User: Here is a nanobody designed against nuclear transport factor 2 from Entamoeba. How does it sit?

Target: MSQEQLIQFATQFVNVFYNAFDTNKANLANFFQQMSTLTFETSTVQGQQAVLEKIQSLPFSSTKHVVSVIDAQQIPSNGVTMVLIKVIGKLSIDNENPHLFTETFVLAQNNGNWFVLNDIMRLADI

Starting design: QVQLQESGGGLVQPGGSLRLSCAASGTTYLILDAGWYRQAPGKERELVASISILDGPKYAESVEGRFTISRDNVKNTLYLQMNSLKPEDTAMYYCRDFLLGSWGQGTQVTVSS

Predicted starting complex, target first:
């Protein structure tokens, strides 16, 4: 397995994820399942419906994610392949000055399909 | 969303070969993790071959040694080379992208004398 291929996979996921988030949050539904957990700032929810409701309830009229860094690692697990992804970038909310953000994903497979097992998002304004 | 289009199906005699293609044109999204499924009349859709950027190709026991899955990143196309075809391989064949969960519309393979 090539590190280049792993980063290419992670980059494609991140681009699709943020495009859906920024243009049509309903398209995120296929990335989350019953076991998916999202921590957005200090709020943690679990399950596909709860995650989507949390994302859709955010008090943002518009968002634009601009990615600066993507790191990825394959997580070894007995018979299961998972990918850890760390993103650093800037998030513009309602066309205002961008905020630094970081987001960490763990992707897992269910019946051959990739989904987000864990998602931790943090605005990193210090 | 990515639209996938299969092609290459048809009627072939036992022992023959076909190559199926699954293309996603007009997009920067690459098909990296994907698979071929088939569904015979009255049966459930089953995975016959998959390719993973992390683990490489895998095959169902019933097709191992006869089918080969591959990718062409330049053409953004997934292939299934099917050799030594048997009547039991008759089915509608579908490709699926594993990251987005998108399906193609299917291409019919019929193996008959």

Expert: All structures and binding effects here come from computer modelling, not experiment. Numbering is sequential along each chain, rather than by an antibody scheme.

The binder covers a patch of target helices and strands. In CDR1, Tyr29 lies against the target's Gln12 and Val16, Leu32 meets Gln8 and Phe9, and Asp33 hydrogen-bonds to Trp114. CDR2 reaches the target's N-terminal end and Thr81. In CDR3, Arg96 hydrogen-bonds to Asn113, Phe98 pairs its backbone with that of Trp114, Leu99 nestles among Phe9, Phe13 and Trp114, and Leu100 touches Val16.

User: Each mutant changes the running best, initially this design. What do Leu30→Lys and Ile53→Phe do?

Expert: Leu30's backbone hydrogen-bonds to the target's Gln12, and Ile53, in CDR2, contacts Gln5 and Phe9. The mutant is predicted to bind more tightly and becomes the running best. Lys30 keeps the bond and adds contact with Gln8, while Phe53 also reaches Leu6, though binder Asp55 loses its bond to Thr81. Fuller coverage of the helix may help, but neither change is isolated.

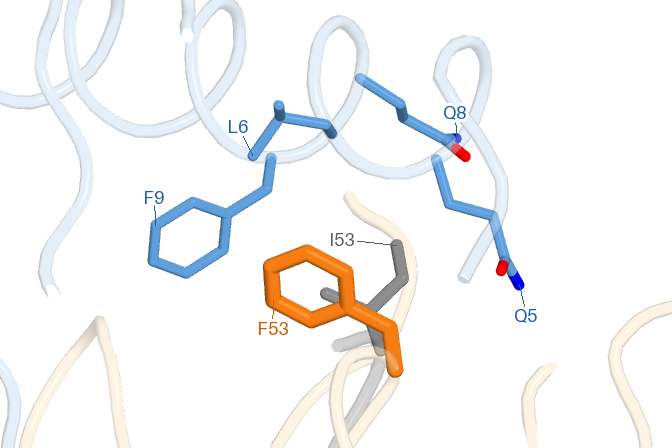
Ile53→Phe beside target Gln5, Leu6, Gln8 and Phe9, with the old side chain gray, the new one orange and target residues blue. Each close-up shows one of several predicted models, with close polar atoms joined by dashes; a bond that most other predictions lack is treated as absent in the text.

User: And Thr28→Val with Phe53→Leu?

Expert: Thr28 only grazes the target's Gln12, while Phe53 rests on Gln5, Leu6 and Phe9. This pair is computed to be unfavorable. Val28 remains peripheral, and Leu53 trades Leu6 and Phe9 for Met1. That lost hydrophobic contact may outweigh the return of Asp55's bond to Thr81.

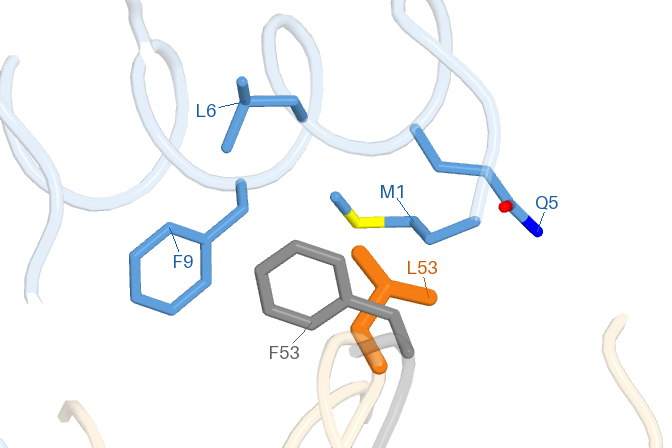
Phe53→Leu near target Met1, Gln5, Leu6 and Phe9.

User: What about Leu54→Phe and Phe98→Trp?

Expert: Leu54 touches the target's Met1, Thr81 and Trp114; Phe98 lies against Gly112 and makes the backbone bond to Trp114. The mutant is predicted to bind more weakly. Phe54 adds Leu6, Phe9 and Val83, and Trp98 moves in among Phe9, Phe13, Phe31, Leu107 and Trp114. But the pose shifts, the backbone bond disappears, and binder Leu99 leaves Phe9. The extra bulk seems to cost the original fit.

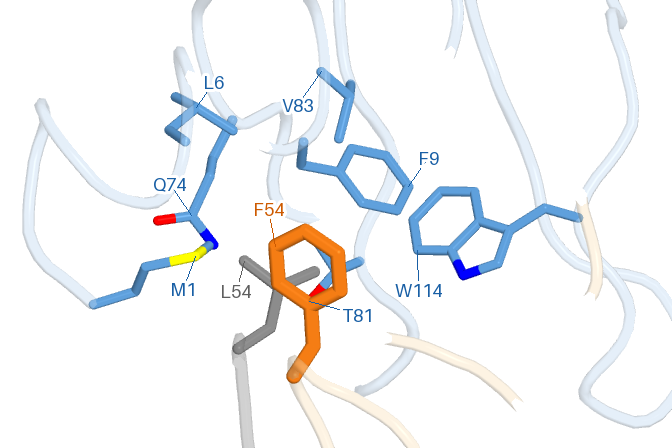
Leu54→Phe among target Met1, Leu6, Phe9, Thr81, Val83 and Trp114.

User: Suppose Tyr29→Asn comes with Phe98→Val.

Expert: In the running best, Tyr29 leans on the target's Gln12, and Phe98 on Gly112. These changes are computed to be strongly unfavorable. No reliable binding arrangement emerges, so there are no new contacts to read. Two broad rings may supply surface that smaller side chains cannot.

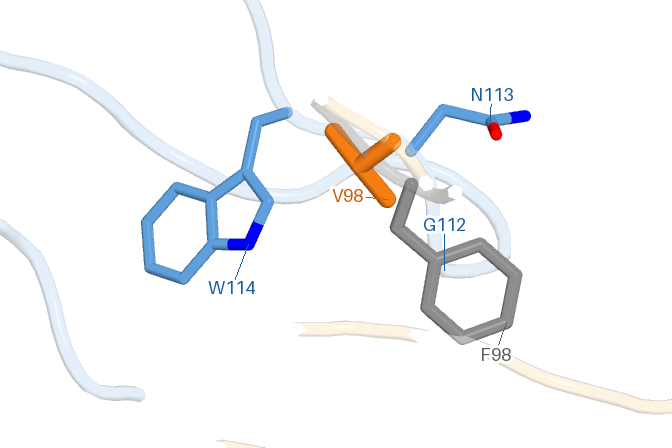
Phe98→Val, laid onto the earlier pose, by target Gly112, Asn113 and Trp114.

User: How do Lys30→His and Leu99→Trp fare?

Expert: Lys30 meets the target's Gln8 and Gln12, and Leu99 sits among Phe9, Gln12, Phe13 and Trp114. Binding is predicted to be much weaker, and the binder's placement is uncertain. Tryptophan could be too large for leucine's niche, although His30 may share the blame.

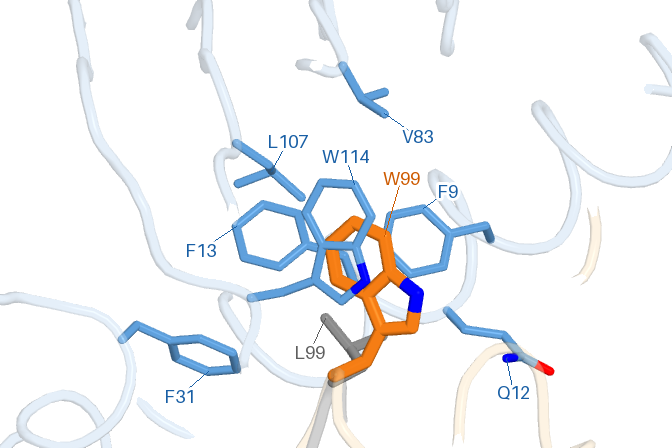
Leu99→Trp, overlaid on the earlier pose, among target Phe9, Gln12, Phe13 and Trp114.

User: Tyr29→Thr and Phe53→Val?

Expert: The old rings cover the target's Gln12 and its Gln5, Leu6 and Phe9, respectively. Replacing both is computed to be highly unfavorable, leaving no dependable pose. Short, branched side chains may lack the reach to hold the helix at both places.

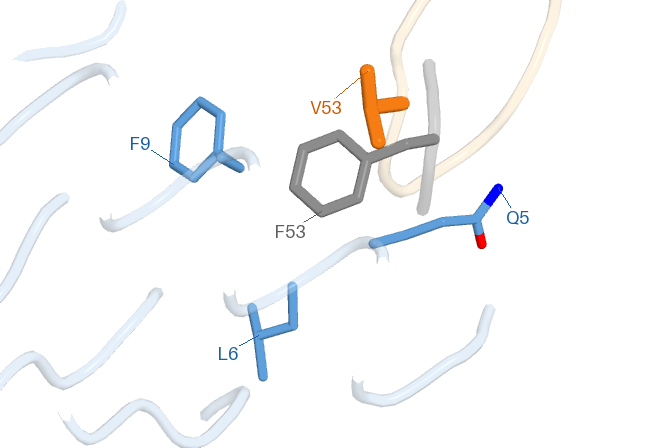
Phe53→Val beside target Gln5, Leu6 and Phe9.

User: What happens with Lys30→Asn and Phe98→Asn?

Expert: Both old residues make backbone hydrogen bonds, Lys30 to the target's Gln12 and Phe98 to Trp114. This mutant is predicted to bind far more weakly, and its position is unresolved. Asparagine could in principle make the same bonds, which suggests that the side chains matter too, for packing or loop shape.

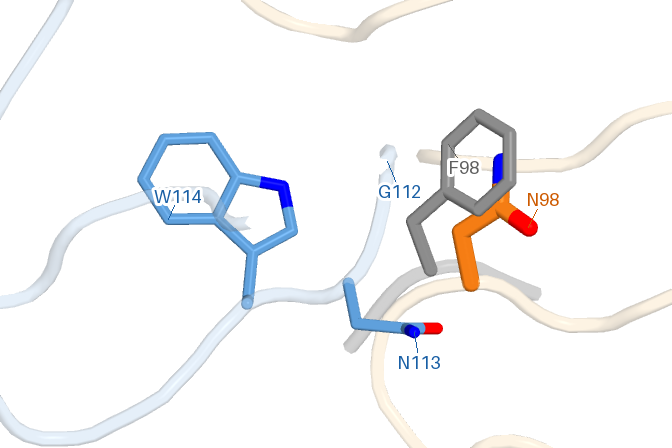
Phe98→Asn near target Gly112, Asn113 and Trp114.

User: And Tyr29→Arg with Leu32→Phe?

Expert: Tyr29 contacts the target's Gln12, and Leu32 fits against Gln8 and Phe9. The combination is computed to be very unfavorable, with no trustworthy complex to inspect. Flexible arginine may be a poor substitute for a flat ring, or phenylalanine may crowd the helix.

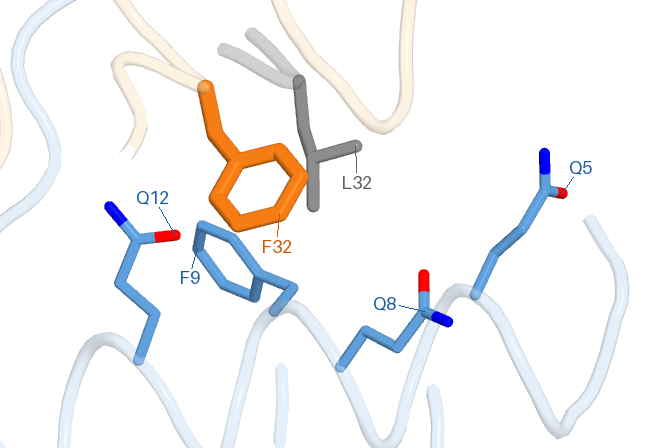
Leu32→Phe beside target Gln5, Gln8, Phe9 and Gln12.

User: What of Tyr29→Leu and Asp33→Met?

Expert: Tyr29 rests on the target's Gln12, while Asp33 both touches and hydrogen-bonds to Trp114. Much weaker binding is predicted, without a settled pose. Methionine is a poor hydrogen-bond acceptor and leucine has no ring, so either loss could matter.

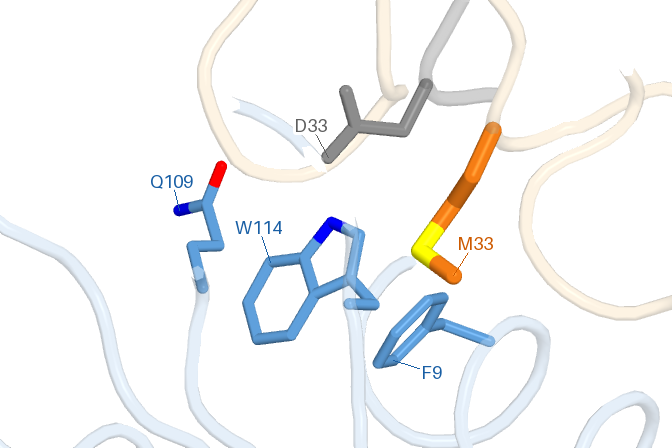
Asp33→Met near target Phe9, Gln109 and Trp114.

User: How about Phe53→Leu with Leu54→Ile?

Expert: Phe53 covers the target's Gln5, Leu6 and Phe9, and Leu54 meets Met1, Thr81 and Trp114. The pair is computed to be unfavorable. Ile54 keeps the same partners, but Leu53 loses Leu6, and other contacts gained, including Asp55's bond to Thr81, do not compensate. Both Leu53 mutants give up Leu6, hinting that this hydrophobic spot needs covering.

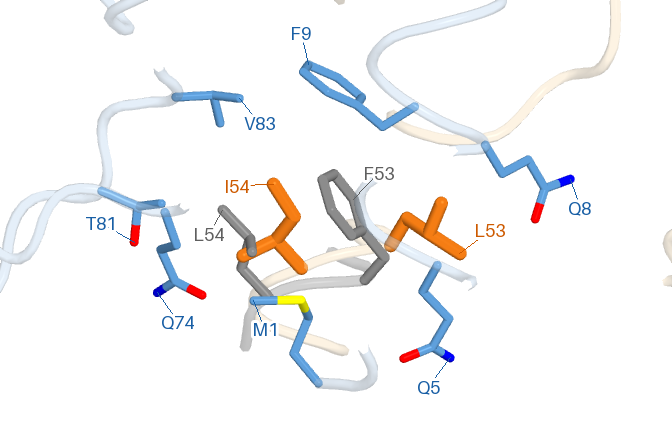
Leu54→Ile and Phe53→Leu near target Met1, Gln5, Phe9, Thr81 and Val83.

User: And Phe53→Val with Leu54→Phe?

Expert: Again Phe53 starts on the target's Gln5, Leu6 and Phe9, and Leu54 on Met1, Thr81 and Trp114. Predicted binding is about unchanged, so the running best stays. Val53 merely brushes Met1 and Gln5, but Phe54 takes over Leu6 and Phe9 and adds Val83. Apparently a ring can serve this patch from either position.

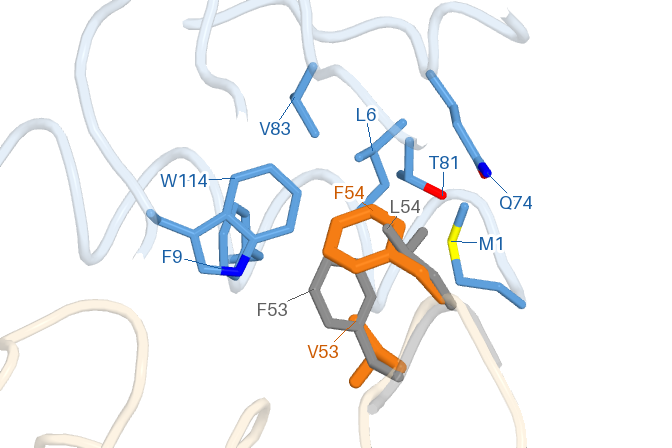
Leu54→Phe and Phe53→Val among target Met1, Leu6, Phe9, Val83 and Trp114.

User: What do Tyr29→Ser and Pro57→Ile do?

Expert: Tyr29 touches the target's Gln12; Pro57, in CDR2, has no lasting target contact. The mutant is predicted to bind much more weakly and cannot be placed reliably. Losing the tyrosine is a plausible cause, though replacing proline could also alter the loop.

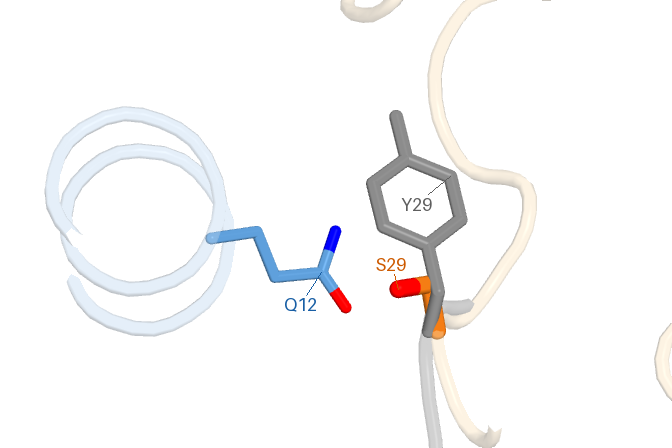
Tyr29→Ser, superimposed on the earlier pose, beside target Gln12.

User: Leu32→Gly and Phe53→Tyr?

Expert: Both old residues touch the target's Phe9, with Leu32 also on Gln8 and Phe53 on Gln5 and Leu6. The changes are computed to be strongly unfavorable, and the docking is uncertain. Glycine removes a side chain and loosens the backbone, while tyrosine may push a hydroxyl into nonpolar surroundings.

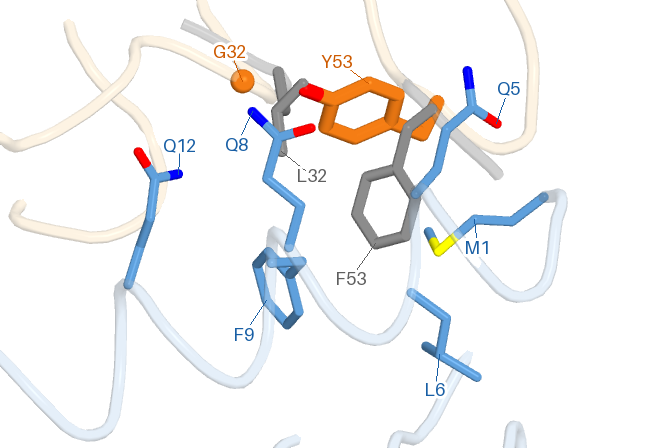
Phe53→Tyr and Leu32→Gly near target Gln5, Leu6, Gln8 and Phe9.

User: What about Lys30→Pro with Leu32→Phe?

Expert: Lys30 touches the target's Gln8 and bonds to Gln12 through its backbone; Leu32 meets Gln8 and Phe9. Far weaker binding is predicted, with no clear pose. Proline restricts the backbone and lacks an amide hydrogen, so it may distort CDR1, and Phe32 may again be too bulky.

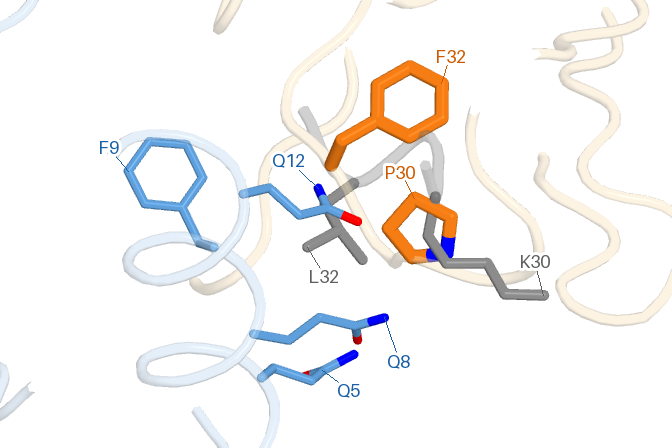
Leu32→Phe and Lys30→Pro, laid onto the earlier pose, near target Gln8, Phe9 and Gln12.

User: And Thr28→Asp with Pro57→Thr?

Expert: Thr28 just skims the target's Gln12, and Pro57 makes no consistent contact. This mutant is predicted to bind much more tightly and becomes the running best. Neither new residue gains a partner, so their own contacts do not explain it. Elsewhere, binder Phe53 now reaches Val83 and Trp114, Asp55 hydrogen-bonds to Gln5, and Leu54 leaves Thr81 and Trp114. Removing proline may let CDR2 settle differently, but Asp28 could contribute too.

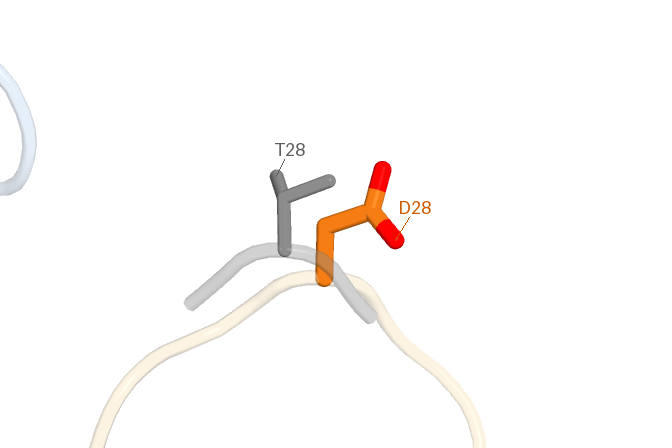
Thr28→Asp, with no target residue close enough to be drawn.

User: From there, what do Asp28→Pro and Leu32→Thr do?

Expert: Asp28 lightly touches the target's Gln12, and Leu32 lies against Gln8 and Phe9. The pair is computed to be highly unfavorable. Pro28 has no steady partner, and Thr32 only grazes Gln8, Phe9 and Gln12. Small, polar threonine probably covers Phe9 poorly, and proline may also strain the loop.

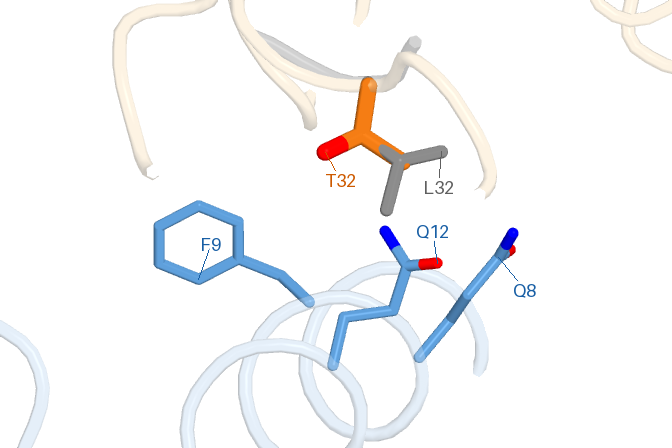
Leu32→Thr beside target Gln8, Phe9 and Gln12.

User: Tyr29→His and Phe53→Ser?

Expert: Tyr29 now spans the target's Gln12 and Val16, while Phe53 sits among Leu6, Phe9, Val83 and Trp114. The mutant is predicted to bind far more weakly, and no convincing pose remains. Serine would leave that hydrophobic hollow largely empty, and histidine may not match tyrosine's reach.

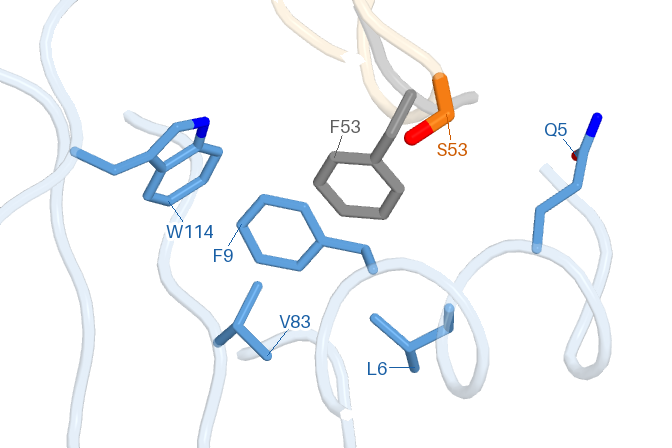
Phe53→Ser among target Leu6, Phe9, Val83 and Trp114.

User: How do Tyr29→Ser and Phe53→Ile fare?

Expert: Tyr29 again starts on the target's Gln12 and Val16, and Phe53 in its hydrophobic hollow. These changes are computed to be very unfavorable, with the binder's position in doubt. The starting design docks with Ile53, so suspicion falls more on Ser29, though the background differs.

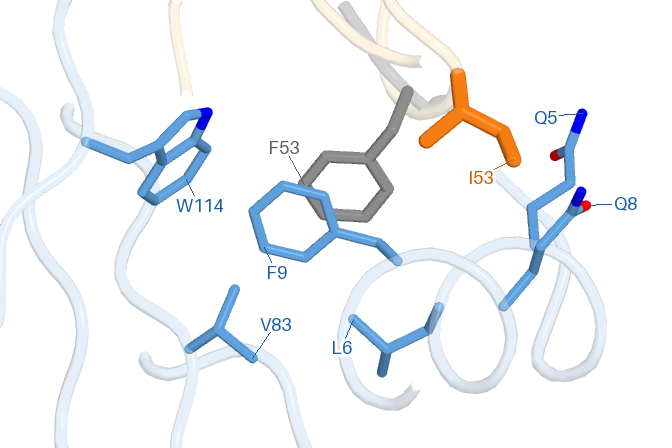
Phe53→Ile near target Leu6, Phe9, Val83 and Trp114.

User: Which design comes out best overall?

Expert: The one carrying Thr28→Asp, Leu30→Lys, Ile53→Phe and Pro57→Thr. It is predicted to bind much more tightly than the start, with a confidently modelled interface.

Final design: QVQLQESGGGLVQPGGSLRLSCAASGTDYKILDAGWYRQAPGKERELVASISFLDGTKYAESVEGRFTISRDNVKNTLYLQMNSLKPEDTAMYYCRDFLLGSWGQGTQVTVSS

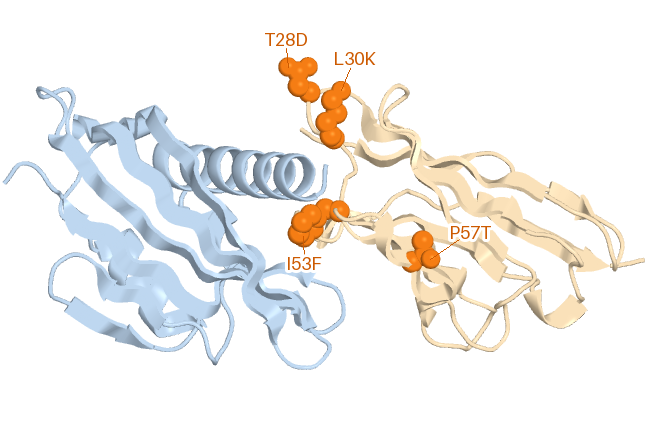
The final complex, with the target pale blue, the binder pale orange and side chains that differ from the start as orange spheres.

User: So what does this target want from a binder?

Expert: The predictions favor well-fitted hydrophobic cover around the target's Phe9 and Trp114. That means leucine-sized side chains at binder positions 32 and 99, and a phenylalanine from CDR2 against Leu6, Phe9 and Val83, at 53 in the best design. They also favor keeping Tyr29 over Gln12 and Val16, and Phe98 against Gly112.

Hydrogen bonds surround this core: binder Asp33 to Gln109 and Trp114, Asp55 to Gln5, Arg96 to Asn113, and the backbones of Lys30 and Phe98 to Gln12 and Trp114. The polar pair Asp28 and Thr57 is favored despite hardly touching the target.

Since changes always come in pairs, single-position lessons remain inferences. Still, the predictions argue against replacing Tyr29, resizing residues 32, 98 or 99, putting proline in CDR1, or shrinking residue 53 without a neighboring ring to take its place.